# Designing a nanobody against a Moraxella DUF4298 protein

A tryptophan on one of the target's helices is the landmark of this site, surrounded by other aromatic side chains and many charged ones. The target is a DUF4298 domain-containing protein from Moraxella, possibly a single domain of it, and the binder is a 117-residue nanobody. All structures and outcomes here are model predictions, with no experimental measurement behind them.

Target sequence: MQERINEIQELYRQWLKLNENSERILDELCQRQKIIKKLLAFYESDYRKFYDAIDGGASVDLTTKGEYSIMSEDALWNVFVEERELYEELEKLISPD

Starting nanobody: DVQLVESGGGVVQPGGSLRLSCVASGYVSDILGVGWYRQAPGKEREKVAHIFRNGFTAYADSAKGRFTISRDESKNTVYLQMNSLRPEDTAAYYCRALSLTRYRDYWGQGTLVTVSS

In silico complex, binder last:
Amino acid sequence: MQERINEIQELYRQWLKLNENSERILDELCQRQKIIKKLLAFYESDYRKFYDAIDGGASVDLTTKGEYSIMSEDALWNVFVEERELYEELEKLISPD
Amino acid sequence: DVQLVESGGGVVQPGGSLRLSCVASGYVSDILGVGWYRQAPGKEREKVAHIFRNGFTAYADSAKGRFTISRDESKNTVYLQMNSLRPEDTAAYYCRALSLTRYRDYWGQGTLVTVSS
Repeated sequence: MQERINEIQELYRQWLKLNENSERILDELCQRQKIIKKLLAFYESDYRKFYDAIDGGASVDLTTKGEYSIMSEDALWNVFVEERELYEELEKLISPD
Repeated sequence: DVQLVESGGGVVQPGGSLRLSCVASGYVSDILGVGWYRQAPGKEREKVAHIFRNGFTAYADSAKGRFTISRDESKNTVYLQMNSLRPEDTAAYYCRALSLTRYRDYWGQGTLVTVSS
């Protein structure tokens, strides 16, 4: 009896520690959605025009702090793919069974 | 749901050409873009090209100058024209439809391309 209670008490303590981050997790998911909406709007509006201008020799500084340029061919496609993959994994966690 | 069906694969000699088709049906209005991917035996799946809903296209370095992705909106079909084929292009080719409003990836079943003499 005592050993079983001790095991369950330790699991409860672990859950309490994890649960402290619940609001942070939700806030970050909300922030991701806001960012994705803005990136999609840019991709559907200005992206093609800007890409064609840069490809045609327009003088634009595309230097970054180490990440790929957002004007690269794959950057936004990869963003949308990775965002989709995250939500697919979240759905698997939430689905019964 | 969206269903994707690839076709146009086959056996071709080095230097030859093939045109792959990816026909989409179902809730096609949810598709933001279509990518072509390939997987050779023993290798990881890699993107070859994509076309986005706004018409933007991009290619992997291995495909530039040889492959062309295009779209026929009236037929809900995306094409991959593959020219100057090489043995290293041998793979199963898959189309993938990108959607942010659904929780599932949309993949075709694939079409096999073999480049050999």

Numbering is sequential along each chain and follows no antibody scheme. Each candidate is made from, and compared with, the baseline, the best design so far. The first baseline is the starting nanobody, which the model cannot place on the target with confidence.

## Glycine 33 to alanine, arginine 53 to serine, leucine 98 to phenylalanine

Consider these three replacements, one in each binding loop (CDR), which together are predicted to worsen binding. Neither design has a reliable pose, so no contacts explain the decline.

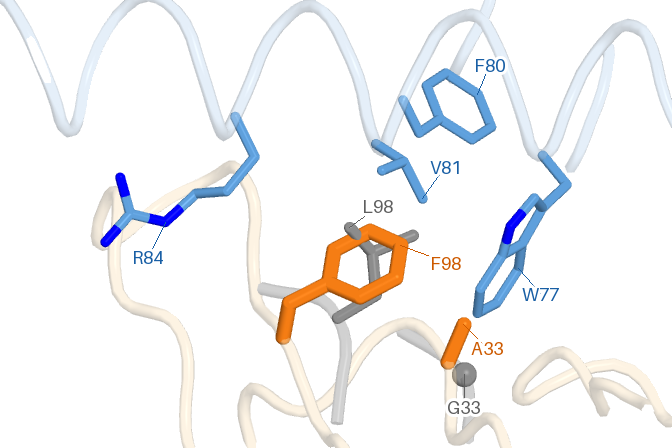
Leucine 98 to phenylalanine and glycine 33 to alanine near target Trp77, Phe80 and Val81, with old side chains gray, new ones orange and target residues blue. These views use one predicted model apiece and draw its polar contacts as dashes; a bond that most other predictions lack is treated as absent in the text.

## Aspartate 105 to serine

In this CDR3 variant, predicted recognition of the target improves. A credible pose appears, with the backbone of binder Ser105 hydrogen-bonded to target Glu88. Removing a negative charge beside a glutamate plausibly relieves repulsion. This candidate becomes the baseline.

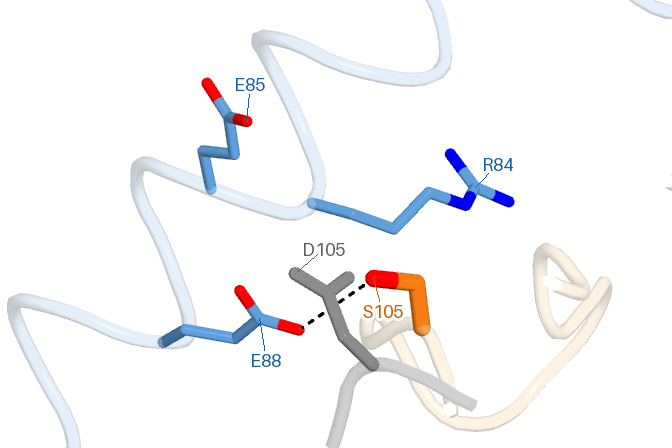
Aspartate 105 to serine near target Arg84, Glu85 and Glu88.

## Asparagine 54 to glutamate, arginine 96 to phenylalanine, leucine 98 to phenylalanine

This candidate is modelled to bind far worse, and its pose becomes unreliable. In the baseline, binder Asn54 hydrogen-bonds to target Tyr43 and Arg48, Arg96 forms a salt bridge with target Glu85, and Leu98 rests against target Trp77, Phe80 and Val81. With all three disturbed, none can be singled out.

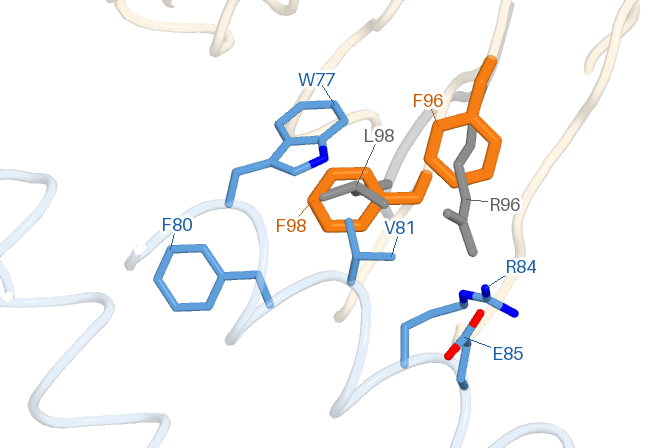
Leucine 98 and arginine 96 to phenylalanine near target Trp77, Phe80, Val81 and Glu85.

## Alanine 58 to glycine

Given this CDR2 replacement, the model expects improved binding. Binder Ala58 lies against target Glu73, whereas glycine only grazes Glu73 and Asp74. Binder His50 and Tyr59 gain hydrogen bonds to Glu73, though a few contacts with target Tyr43 and Leu40 go. Removing the methyl group probably lets the backbones approach. Gly58 joins the baseline.

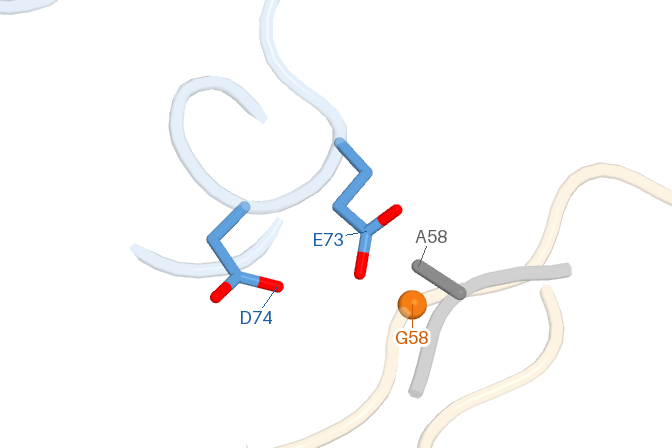
Alanine 58 to glycine beside target Glu73 and Asp74.

## Glycine 33 to tyrosine

This CDR1 variant seems, by prediction, to bind much less strongly. Binder Gly33 just brushes target Trp77, and with tyrosine no dependable pose remains. There is probably no room for a second ring here.

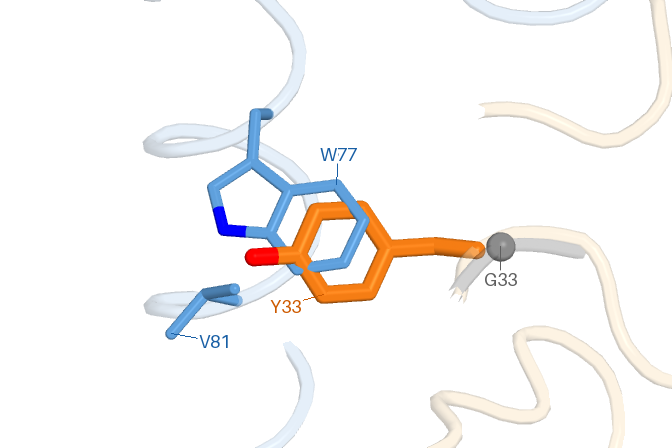
Glycine 33 to tyrosine, overlaid on the earlier design's pose, near target Trp77 and Val81.

## Arginine 53 to aspartate, tyrosine 103 to arginine, arginine 104 to lysine

For these replacements, the model expects binding to hold. Binder position 53 trades a salt bridge with target Glu44 for a hydrogen bond to Tyr43. Position 103 keeps target Tyr87 but leaves Glu83, and position 104 loses its salt bridge with target Glu91. New packing by binder Leu32, Leu98 and Leu100 may compensate. The baseline stays.

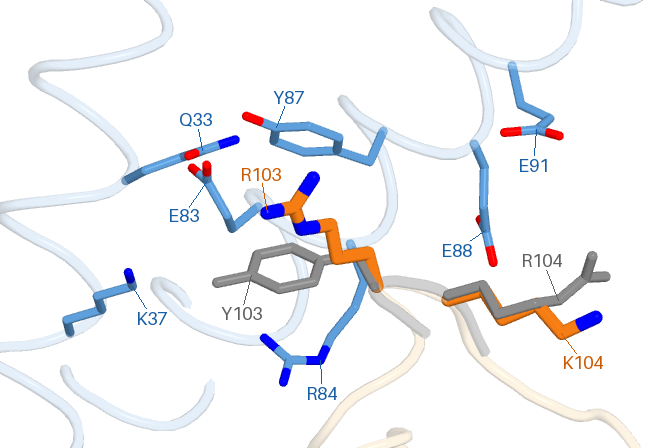
Tyrosine 103 to arginine and arginine 104 to lysine near target Glu83, Tyr87, Glu88 and Glu91.

## Glycine 58 to methionine

Consider methionine here, which is predicted to worsen binding sharply. It reaches target Tyr51 and Glu73, which glycine hardly does, but binder His50 and Tyr59 lose their hydrogen bonds to Glu73. The side chain seems to prop the surfaces apart.

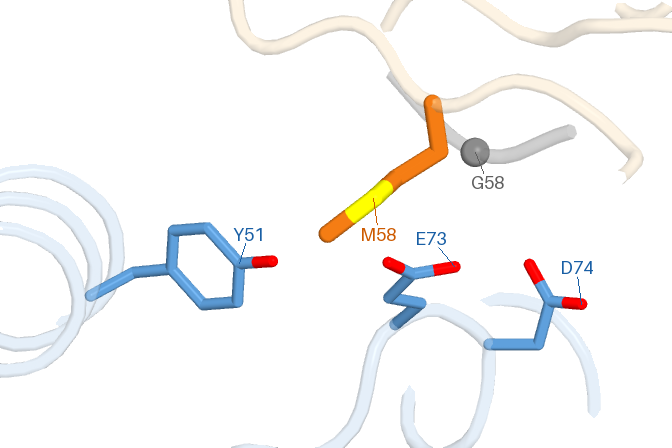
Glycine 58 to methionine near target Tyr51, Glu73 and Asp74.

## Glycine 58 to histidine

In the histidine variant, computed recognition is far poorer than in the baseline. The ring presses on target Glu73, and the same hydrogen bonds disappear. Since polar and nonpolar side chains fare alike, bulk is the likely problem.

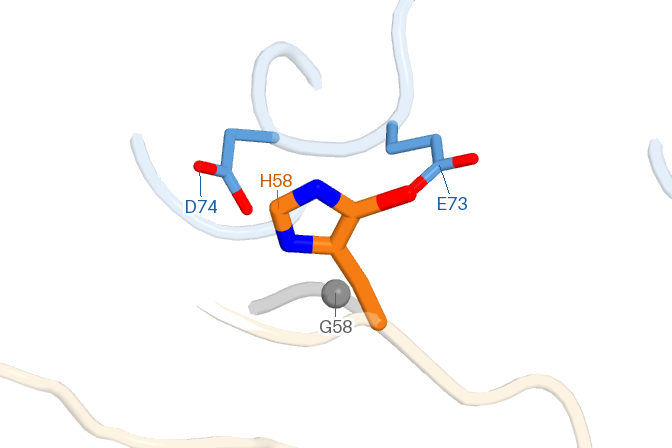
Glycine 58 to histidine beside target Glu73 and Asp74.

## Histidine 50 to tryptophan

This CDR2 variant is modelled to bind worse. Binder His50 touches target Trp77 and hydrogen-bonds to the backbone of Glu73. Tryptophan covers Glu73, Asp74 and Trp77 but gives up that bond, and the broader packing apparently does not repay the loss.

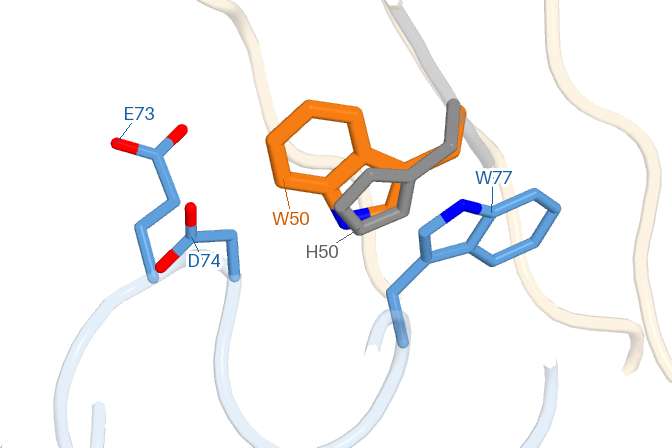
Histidine 50 to tryptophan near target Glu73, Asp74 and Trp77.

## Leucine 32 to phenylalanine

Given this CDR1 replacement, the model expects essentially unaltered binding. The ring keeps leucine's contact with target Phe80 and adds Leu40 and Arg84, while binder Leu98 loses Phe80. The gains and loss may cancel, and the baseline keeps leucine.

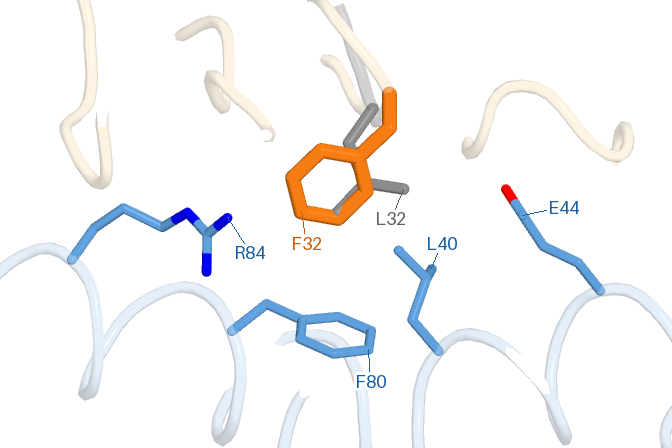
Leucine 32 to phenylalanine near target Leu40, Phe80 and Arg84.

## Glycine 35 to serine, glycine 55 to phenylalanine, leucine 98 to phenylalanine

The prediction is that this candidate binds much less strongly, with no trustworthy pose. In the baseline, binder Gly35 skims target Trp77, Gly55 skims target Arg48, and Leu98 sits on the hydrophobic patch around Trp77. Every replacement adds bulk, so any could cause crowding.

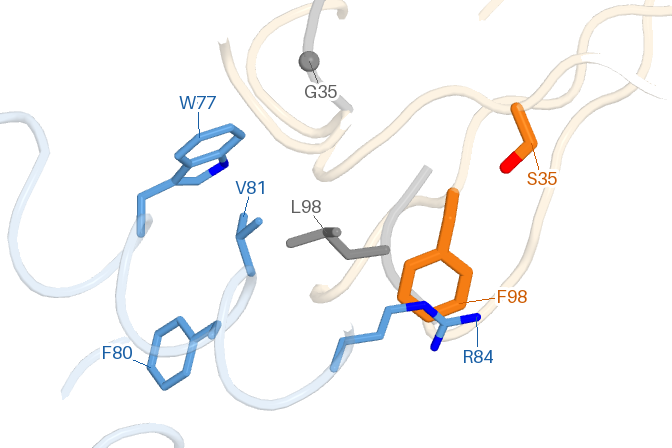
Leucine 98 to phenylalanine and glycine 35 to serine near target Trp77, Phe80 and Val81.

## Glycine 55 to serine, tyrosine 103 to glutamine, arginine 104 to serine

For this combination, the model expects binding to fall. Binder Ser55, like glycine, scarcely meets target Arg48. Gln103 keeps target Tyr87 but loses Glu83, and Ser104 cannot form the salt bridge with target Glu91. The earlier Lys104 candidate loses both contacts without a net penalty, so they do not clearly explain this result.

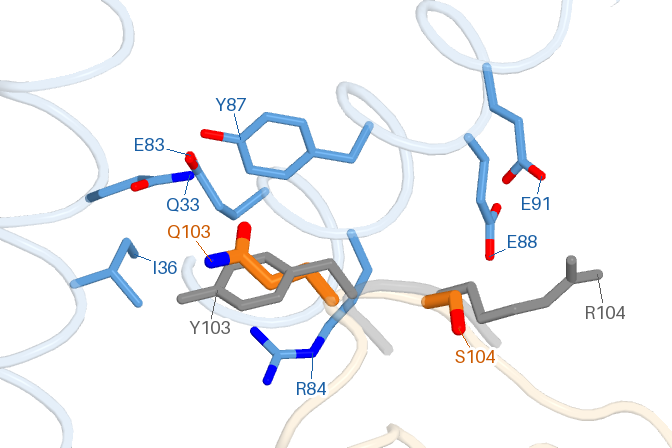
Tyrosine 103 to glutamine and arginine 104 to serine near target Glu83, Tyr87, Glu88 and Glu91.

## Leucine 98 to phenylalanine

Consider this CDR3 replacement alone, which is predicted to worsen binding greatly. Leucine fits against target Trp77, Phe80 and Val81, while phenylalanine leaves the model unable to settle on a pose. The rigid ring is presumably the wrong shape for this patch, and could suffice to explain the earlier declines of candidates containing it.

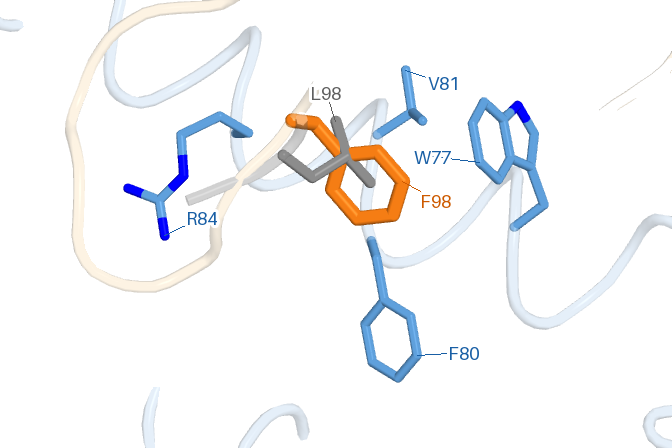
Leucine 98 to phenylalanine near target Trp77, Phe80, Val81 and Arg84.

## Arginine 53 to serine, glycine 58 to alanine, leucine 100 to arginine

In this variant, predicted recognition is poorer. Binder Ser53 loses the salt bridge with target Glu44, while Arg100 picks one up and keeps its backbone bond to target Arg84. With Ala58 restored, binder His50 and Tyr59 again lack their bonds to target Glu73. That makes alanine the likeliest cause, although it is not isolated here.

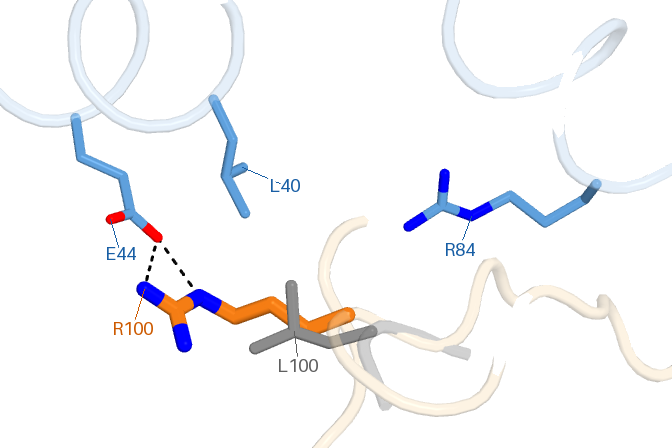
Leucine 100 to arginine near target Leu40, Glu44 and Arg84.

## Phenylalanine 56 to valine

This CDR2 variant is modelled to bind about the same. Valine still touches target Tyr47, Arg48 and Tyr51, suggesting that a ring is unnecessary. Binder Leu32 and Phe52 gain packing, while His50 and Arg53 lose their polar contacts. The baseline keeps phenylalanine.

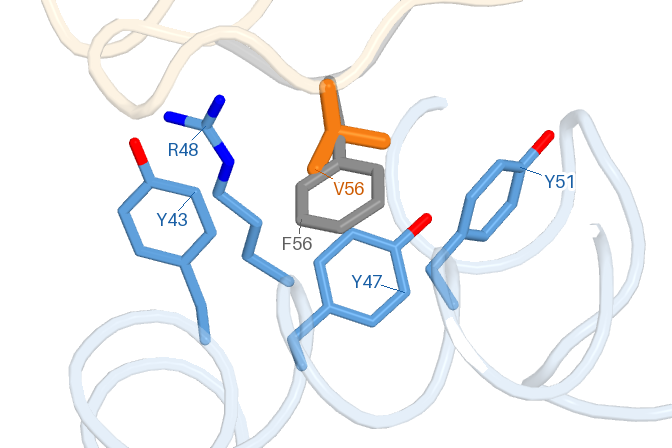
Phenylalanine 56 to valine near target Tyr47, Arg48 and Tyr51.

## Phenylalanine 56 to tryptophan

Given tryptophan here, the model expects diminished binding. It meets the same target residues, and binder Asn54 loses a hydrogen bond to the backbone of target Tyr43. Valine also loses that bond, so the contacts leave the difference unexplained; tryptophan may simply be too large.

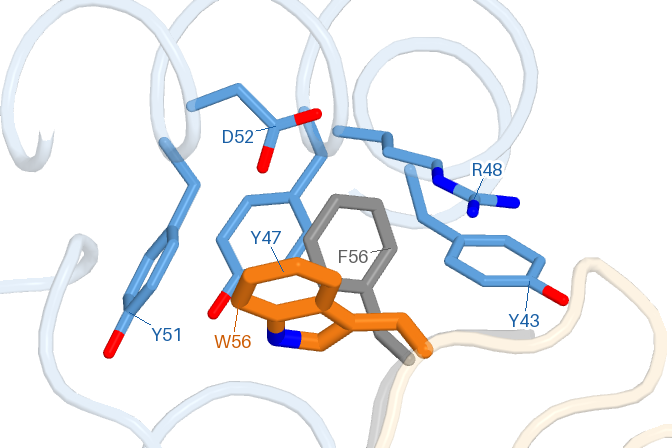
Phenylalanine 56 to tryptophan near target Tyr47, Arg48 and Tyr51.

## Arginine 53 to aspartate, asparagine 54 to glycine, tyrosine 103 to arginine

It seems from the model that this candidate binds more strongly. Binder Asp53 hydrogen-bonds to target Tyr43 in place of the Glu44 salt bridge. Gly54 gives up asparagine's side-chain contacts with target Tyr43 and bonds through its backbone to both Tyr43 and Arg48. Arg103 leaves target Glu83 and Tyr87 to hydrogen-bond with Gln33.

The earlier candidate with Asp53 and Arg103 only matches the baseline, hinting that glycine's flexibility helps, but it also differs at position 104. All three replacements are carried forward.

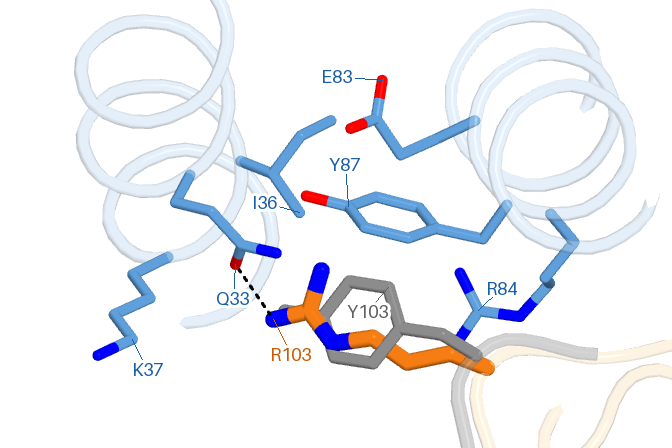
Tyrosine 103 to arginine near target Gln33, Glu83 and Tyr87.

## The resulting design

That candidate is the best overall, carrying Asp53, Gly54, Gly58, Arg103 and Ser105. It is predicted to bind far better than the start, with moderate confidence in the interface.

Final nanobody: DVQLVESGGGVVQPGGSLRLSCVASGYVSDILGVGWYRQAPGKEREKVAHIFDGGFTGYADSAKGRFTISRDESKNTVYLQMNSLRPEDTAAYYCRALSLTRRRSYWGQGTLVTVSS

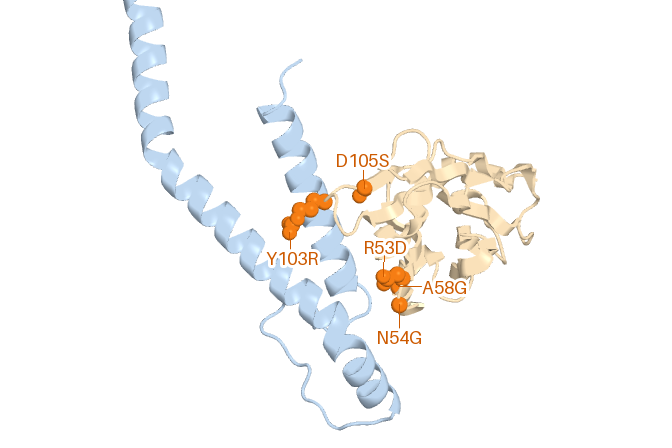
The final complex, with the target pale blue, the binder pale orange and side chains that differ from the start as orange spheres.

## What the target wants

The predictions favor a close fit around target Trp77 and Phe80. Binder Leu98 and Phe52 cover both, while His50 and framework Tyr37 and Lys47 also engage Trp77. Binder positions 32 and 56 suit hydrophobic side chains, with leucine or phenylalanine at 32 and phenylalanine or valine at 56.

Around this core, the model favors backbone hydrogen bonds. Glycine at binder position 58 appears to let His50 and Tyr59 reach target Glu73, and Asp53 and Gly54 meet target Tyr43. Binder Ser99 and Leu100 bond to target Arg84, and a neutral Ser105 to target Glu88. Binder Lys47, Lys64 and Arg96 form salt bridges with target Asp74, Glu73 and Glu85 respectively, though none is tested alone.

The predictions argue against any of the side chains tried at binder position 58, tyrosine at 33, phenylalanine at 98, tryptophan at 50 or 56, and aspartate at 105. On this surface, a larger side chain that touches more of the target often comes with weaker predicted binding.